Client: What surface of the target does this binder cover?

Consultant: A patch of helices and loops, with both hydrophobic and charged side chains, on a DUF6456 domain-containing protein from Rickettsieae. All the structures and binding effects we discuss are computed predictions, not measurements.

Client: The target sequence is: MKHHKTERTELNKFDKRPIARFYRCWLEDEANGVAEGKRHGINHEQFRAADRLACNFQRAIMVGGRGIIQIEANKDFSKMLGLERQVQANQVHQRIFVKLGRKSQEIVEHFCLLELPLRQFELKQIPQWPKGAGSTRLREALDDLIEVYRQEGLKNSSKSVT

My starting design, an 81-residue minibinder, is: DILERLLERFENSEDTADAIRLFKIFTYLASRAVLNGDLSAGDALALLDEIRRLNRSVHDREFREMVDAFARWLRRRARRR

Structure prediction before any mutation:
Amino acid sequence: MKHHKTERTELNKFDKRPIARFYRCWLEDEANGVAEGKRHGINHEQFRAADRLACNFQRAIMVGGRGIIQIEANKDFSKMLGLERQVQANQVHQRIFVKLGRKSQEIVEHFCLLELPLRQFELKQIPQWPKGAGSTRLREALDDLIEVYRQEGLKNSSKSVT
Amino acid sequence: DILERLLERFENSEDTADAIRLFKIFTYLASRAVLNGDLSAGDALALLDEIRRLNRSVHDREFREMVDAFARWLRRRARRR
Repeated sequence: MKHHKTERTELNKFDKRPIARFYRCWLEDEANGVAEGKRHGINHEQFRAADRLACNFQRAIMVGGRGIIQIEANKDFSKMLGLERQVQANQVHQRIFVKLGRKSQEIVEHFCLLELPLRQFELKQIPQWPKGAGSTRLREALDDLIEVYRQEGLKNSSKSVT
Repeated sequence: DILERLLERFENSEDTADAIRLFKIFTYLASRAVLNGDLSAGDALALLDEIRRLNRSVHDREFREMVDAFARWLRRRARRR
């Protein structure tokens, strides 16, 4: 009996982000019996890492940027509570993102955060990258991101009884 | 260049959640460009007007408030210059 992935499929169907499209490609290849090393897109762990970073980035950015709110903070007290969460999200983002190597930062920002096409990234390289090289580099960069989150989890263990 | 590619995404988007997400990306990039001097506040207002035209079928209150808030920020920047 084939295992149903209805929940994952429905989530990815409504998610129009490039990272979600790449995860759907991987799921389609999996459903068609394609060997793991030959699947397109990004796998589940890579998607989770990219999604976590992208969602936090969306919380960190706000309408009109931080400068707009900082200038008008005393005019709308209810927005100060939202600003605190945005400041916290930005601190988390900077802590994680800075730990990626610059090459990984560039492709993750382009594809995962700014949602720009990978082909555009390939064409901007000097010398230009061949078609498909961006996907390989993206997977490597997302593996780096997985490791950054793993190391941050170990550092942030709060069991300090002694 | 990056901002023009974002406008293309708005042209292809009719969903409110997409418009909000893409607008947040736009404000992130445009505000930094204005603060760095790479984009004038007036040029940013023109881009914002284009976003309004591309999304006039989006009636969401949150989206409308975000657009108005960024417009106010840009107008204040234009007066300071």

What's the binding verdict on T27S?

Consultant: Favorable: much stronger predicted binding. In the binder's second helix, T27 rests against V63 in a target loop. Serine, a methyl group smaller, only grazes it, and the binder repositions. The smaller side chain may allow a better overall fit, though the contacts alone don't explain the gain. This design becomes the parent, the one the next swaps are made in and compared with.

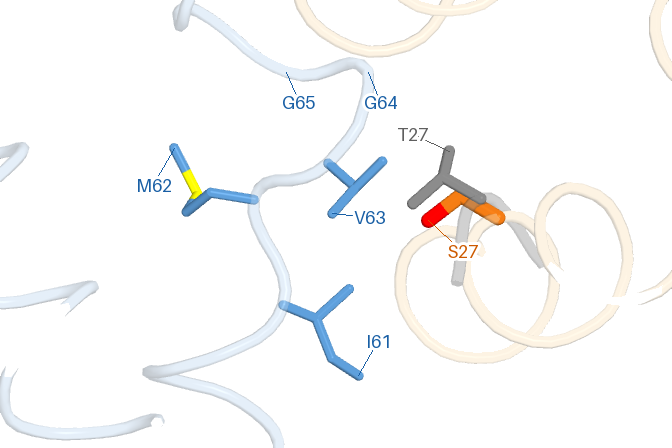
T27S beside the target's I61 to G65, with the old side chain gray, the new one orange and target residues blue. The close-ups each come from a single predicted structure, whose polar contacts are dashed; some don't hold up in repeat predictions, and the text doesn't count them.

Client: How would you characterize the effect of K24A?

Consultant: Unfavorable: predicted binding suffers badly. K24, also in helix 2, lies against the target's Q58 and I61 and hydrogen-bonds to the Q58 backbone. Alanine touches I61 and M62 but cannot make that bond. The binder moves, and its R21 also loses a backbone hydrogen bond with Q58, so the lysine probably anchors this region. The parent stays.

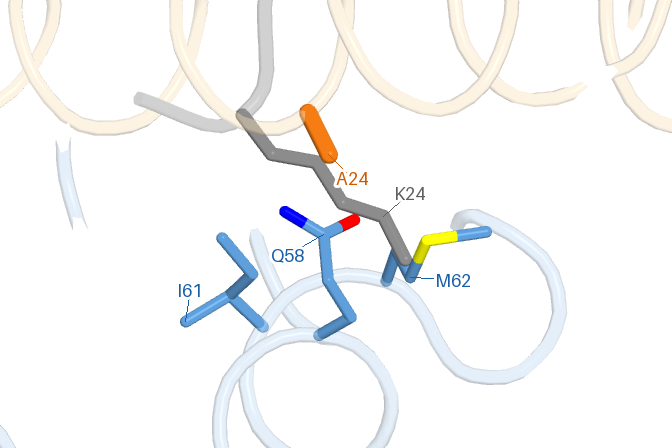
K24A with the target's Q58, I61 and M62.

Client: Does D18H+L29Y leave the affinity intact?

Consultant: No, predicted affinity drops sharply, and no reliable binding arrangement emerges. In the parent's helix 2, D18 forms a salt bridge with the target's K16, and L29 sits against its L114. Histidine gives up the negative charge and tyrosine may crowd a hydrophobic contact, but either swap could be responsible. Neither is kept.

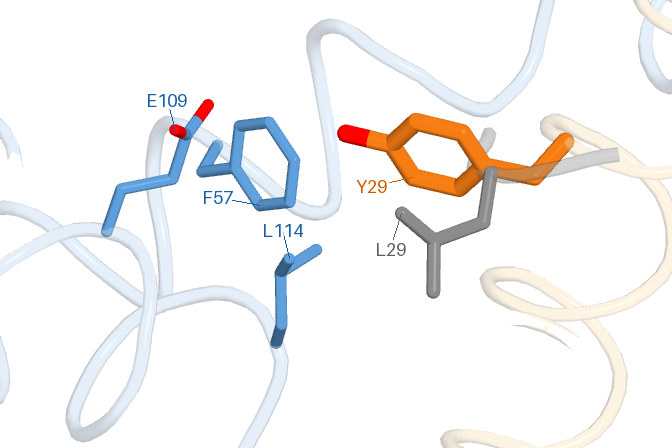
L29Y with the target's F57, E109 and L114.

Client: Does K24Q+I25M make this a weaker binder?

Consultant: Yes, far weaker in the prediction, with no dependable placement on the target. Glutamine is shorter than the lysine that reaches the target's Q58 backbone, and uncharged. Methionine replaces a branched isoleucine, nestled against the target's L114 and E115, with a more flexible chain. Their effects can't be separated, and both are dropped.

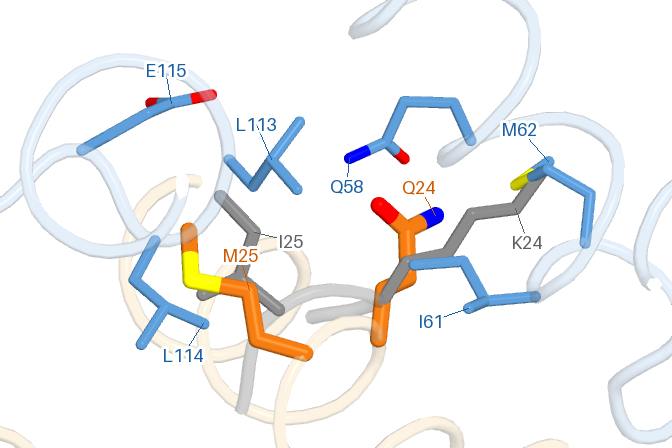
K24Q+I25M with the target's Q58, I61, M62 and L113 to E115.

Client: Would ordering I25R give me a better binder than I have now?

Consultant: No, the expectation is a much worse one. Isoleucine offers a compact hydrophobic surface to the target's L114 and E115. With arginine, the complex can't be modelled convincingly, perhaps because a long, charged side chain fits poorly beside the leucine. I25 stays.

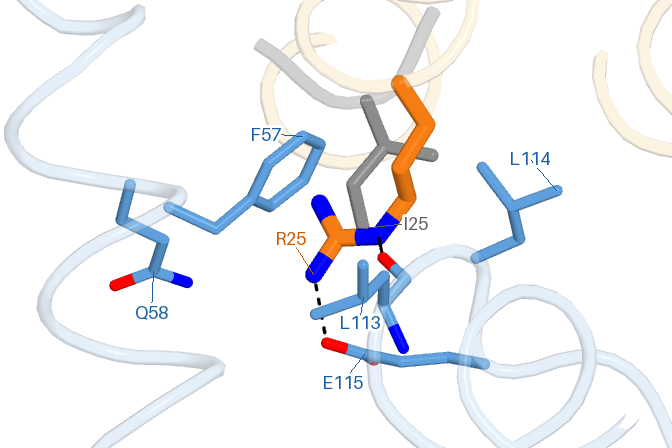
I25R with the target's F57, Q58 and L113 to E115.

Client: What's the verdict on K24Q+Y28R?

Consultant: Unfavorable: much weaker predicted binding, again without a trustworthy bound structure. The parent's Y28, in helix 2, lays its ring against the target's F57 and L114 and hydrogen-bonds to E109. Arginine removes that ring, while glutamine replaces the lysine bonded to the target's Q58. Either loss could matter, and the parent is unchanged.

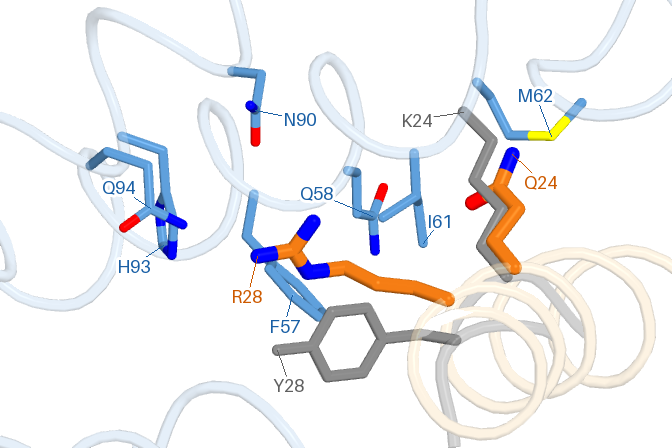
K24Q+Y28R with the target's F57, Q58, I61, M62, N90, H93 and Q94.

Client: How does K24R affect binding?

Consultant: Predicted binding suffers heavily. Arginine keeps the charge and touches the target's I61 and M62, but loses the bond to Q58. The binder resettles, with its W73 meeting the target's I68 and its R76 pairing with the target's E72, yet these don't compensate. Lysine's particular reach and shape seem to count beyond its charge, so it stays.

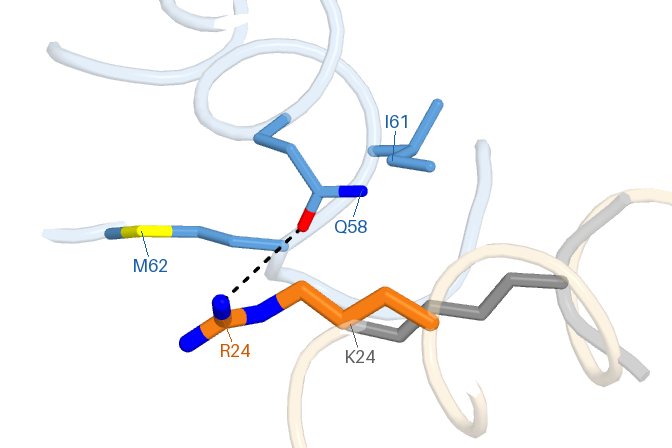
K24R with the target's Q58, I61 and M62.

Client: Does R5Y leave the affinity intact?

Consultant: Predicted affinity actually increases. R5, in the binder's first helix, only brushes the target's Q120. Tyrosine lies against the target's L116 and P117 as the binder adjusts its position. A flat ring plausibly suits those nonpolar loop residues better than a flexible, charged chain. This is the new parent.

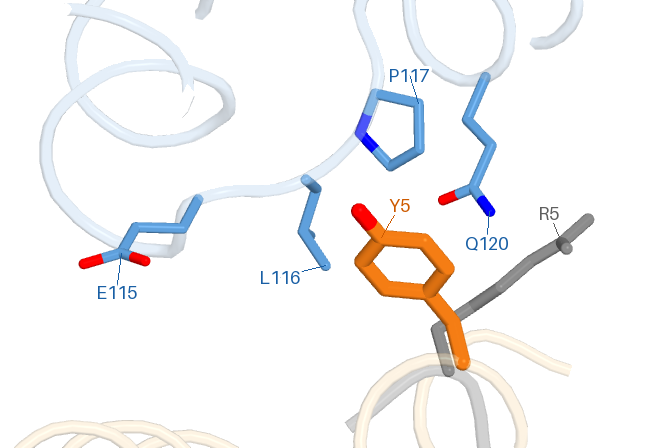
R5Y with the target's E115, L116, P117 and Q120.

Client: Does F23W+L35F weaken binding?

Consultant: Yes, greatly, according to the prediction. Both are helix 2 positions with little direct contact. F23 has no consistent target partner, and tryptophan only skims the target's V63. L35 grazes the target's I71, and phenylalanine loses even that. The binder shifts and its R21 loses the backbone hydrogen bond with the target's Q58. Added bulk may disturb the fit, but I can't say at which position. Both swaps are discarded.

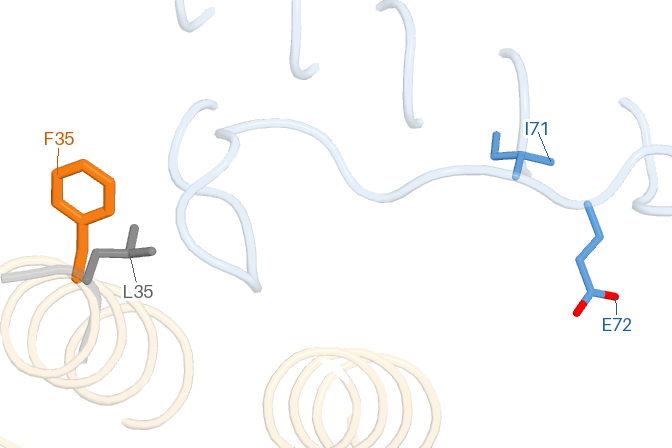
L35F with the target's I71 and E72.

Client: Would R32N give me a better binder?

Consultant: No, one predicted to be about equivalent. R32, in helix 2, forms a salt bridge with the target's E109, whereas the short, neutral asparagine finds no lasting partner. The binder moves and its I2 picks up the target's Q120. Either the bridge contributes little or the new contact offsets its loss. The parent keeps R32.

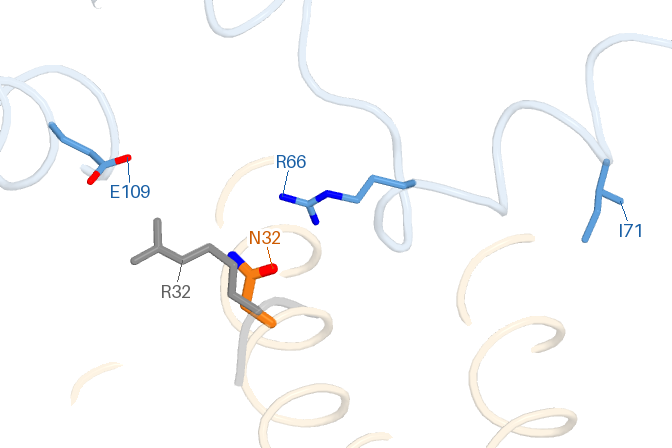
R32N with the target's R66, I71 and E109.

Client: What's the verdict on Y5H+A69R?

Consultant: Favorable: stronger predicted binding. Histidine keeps tyrosine's contact with the target's P117 but gives up L116. In the binder's fourth helix, A69 hardly reaches the target's G65 and G67, while arginine hydrogen-bonds to the V63 backbone. The binder's W73 also gains contact with the target's G64. A long hydrogen-bond donor suits a glycine-rich loop with accessible backbone, but the credit belongs to the pair. Both swaps enter the parent.

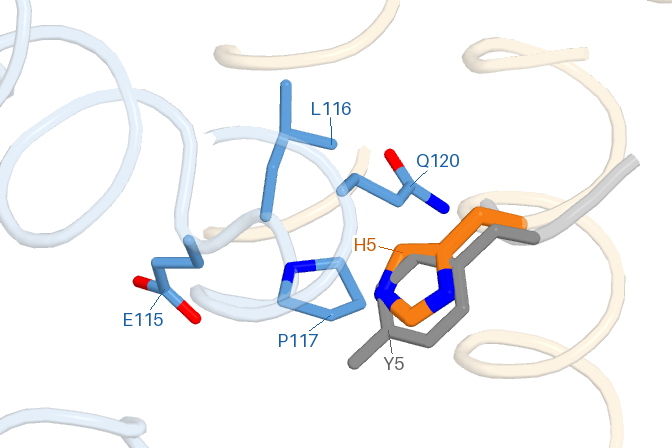
Y5H with the target's E115, L116, P117 and Q120.

Client: How would you characterize I25R in this parent?

Consultant: Unfavorable: predicted binding deteriorates severely. Isoleucine still fits against the target's L114 and E115, and arginine again leaves no credible model of the complex. The changes in helices 1 and 4 apparently don't relieve the mismatch, so I25 remains.

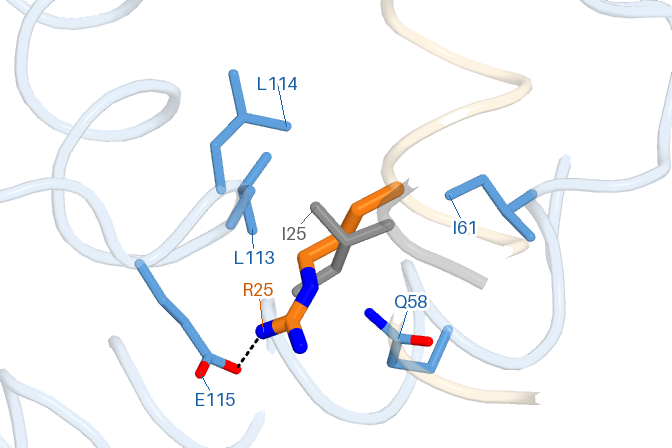
I25R with the target's Q58, I61 and L113 to E115.

Client: Does K24A leave this parent's affinity intact?

Consultant: No, predicted affinity drops, though less steeply than before. Alanine keeps the target's I61 but loses Q58. As the binder shifts, its R21 loses the backbone hydrogen bond with Q58, and its S27 and F70 come away from the target's V63. New contacts from the binder's I20 and Y28 to the target's M62 and I61, respectively, don't make up for that. K24 is retained.

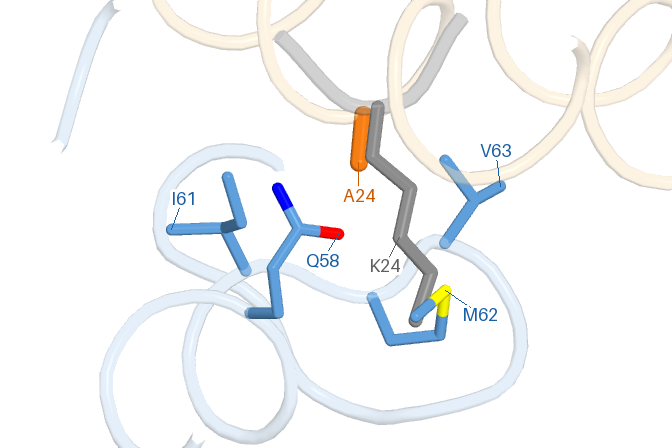
K24A with the target's Q58, I61, M62 and V63.

Client: Does R32K make it a weaker binder?

Consultant: No, predicted binding is essentially unchanged. Lysine is positive too, but doesn't hold arginine's salt bridge with the target's E109. Taken with the asparagine result, this suggests the bridge is dispensable. With nothing gained, the parent stands.

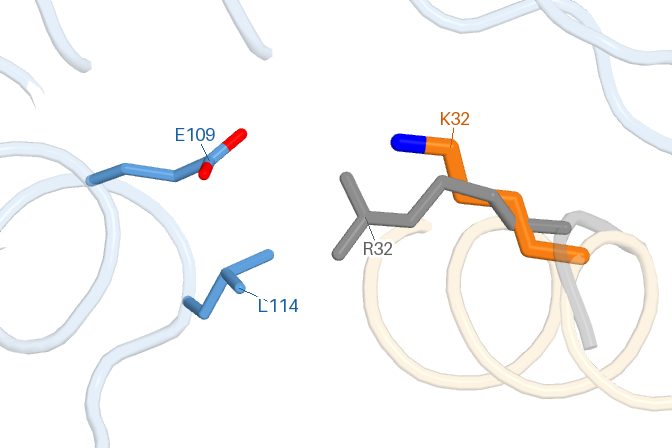
R32K with the target's E109 and L114.

Client: Would ordering H5Y+I25R give me a better binder?

Consultant: No, a far worse one is predicted. Tyrosine regains the target's L116 alongside P117. R25 keeps isoleucine's contacts with the target's L114 and E115, adding a hydrogen bond to the L114 backbone and a salt bridge with E115. But the binder moves: its R9 loses both its salt bridge and its hydrogen bond to E115, and its R21 loses the backbone bond with Q58. Arginine is the likelier cause, given how it fares alone, and may be displacing better interactions. Neither swap is carried forward.

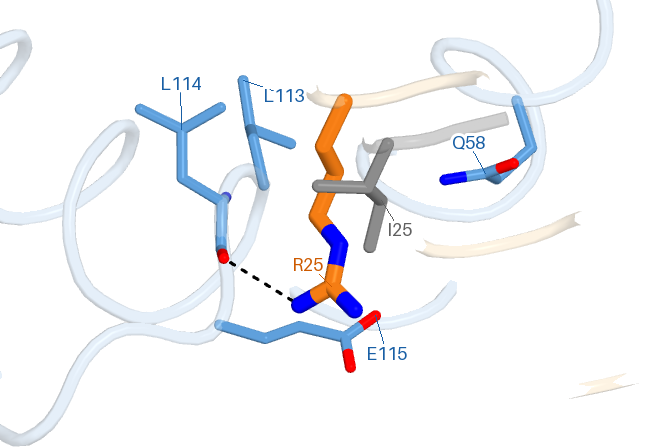
I25R with the target's Q58 and L113 to E115.

Client: What's the verdict on R9K?

Consultant: Indifferent: no real change in predicted binding. Like arginine, lysine at this helix 1 position forms a salt bridge with the target's E115 and hydrogen-bonds to its backbone, and it also rests against that residue. Elsewhere, the binder's R69 loses its bond to the target's V63. Either positive side chain seems to serve, and the parent keeps R9.

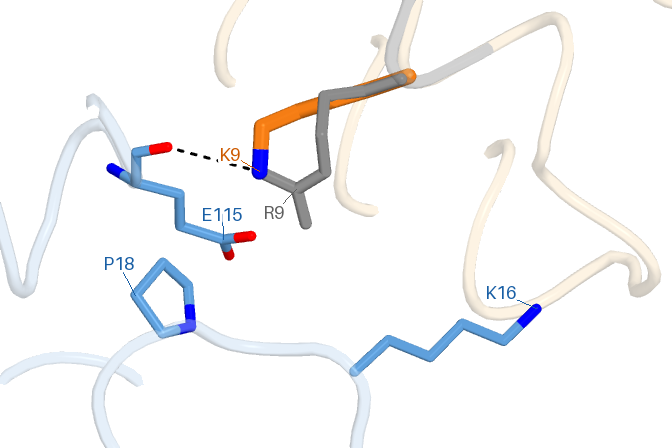
R9K with the target's K16, P18 and E115.

Client: Which design is best overall?

Consultant: The one carrying R5H+T27S+A69R. Its interface is modelled with confidence, and it is predicted to bind far better than the start.

Its sequence is: DILEHLLERFENSEDTADAIRLFKIFSYLASRAVLNGDLSAGDALALLDEIRRLNRSVHDREFREMVDRFARWLRRRARRR

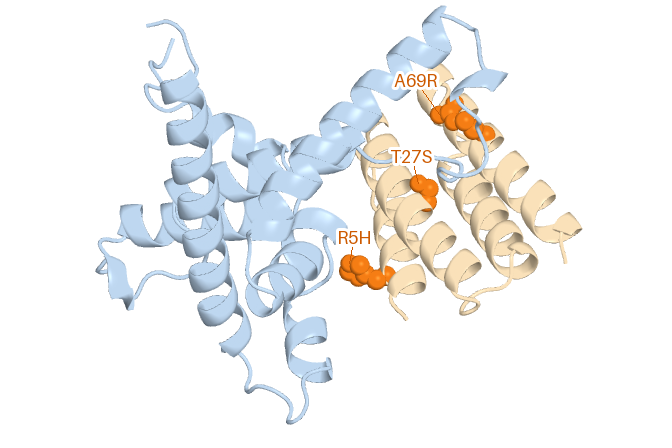
The final complex, with the target pale blue, the binder pale orange and side chains that differ from the start as orange spheres.

Client: So what does this target want from a binder?

Consultant: The predictions favor a central helix with lysine at 24 to reach the target's Q58 backbone, and a compact hydrophobe, isoleucine, at 25 against the target's L114 and E115. The binder's R21, Y28 and L29 complete that surface, though their individual importance is untested.

On one flank, they favor a ring at binder position 5 against the target's P117, and arginine or lysine at 9 for its E115. On the other, they favor a small serine at 27 beside the target's V63, with the binder's M66, F70 and W73 covering that loop. Arginine at 69 reaches the loop's backbone, though its benefit appears only together with H5. Position 32 tolerates losing its salt bridge.

They argue against replacing K24, even with arginine, putting arginine at 25, enlarging 23 and 35 together, or combining D18H with L29Y. Above all, they disfavor new contacts that cost the existing bonds to the target's Q58 and E115.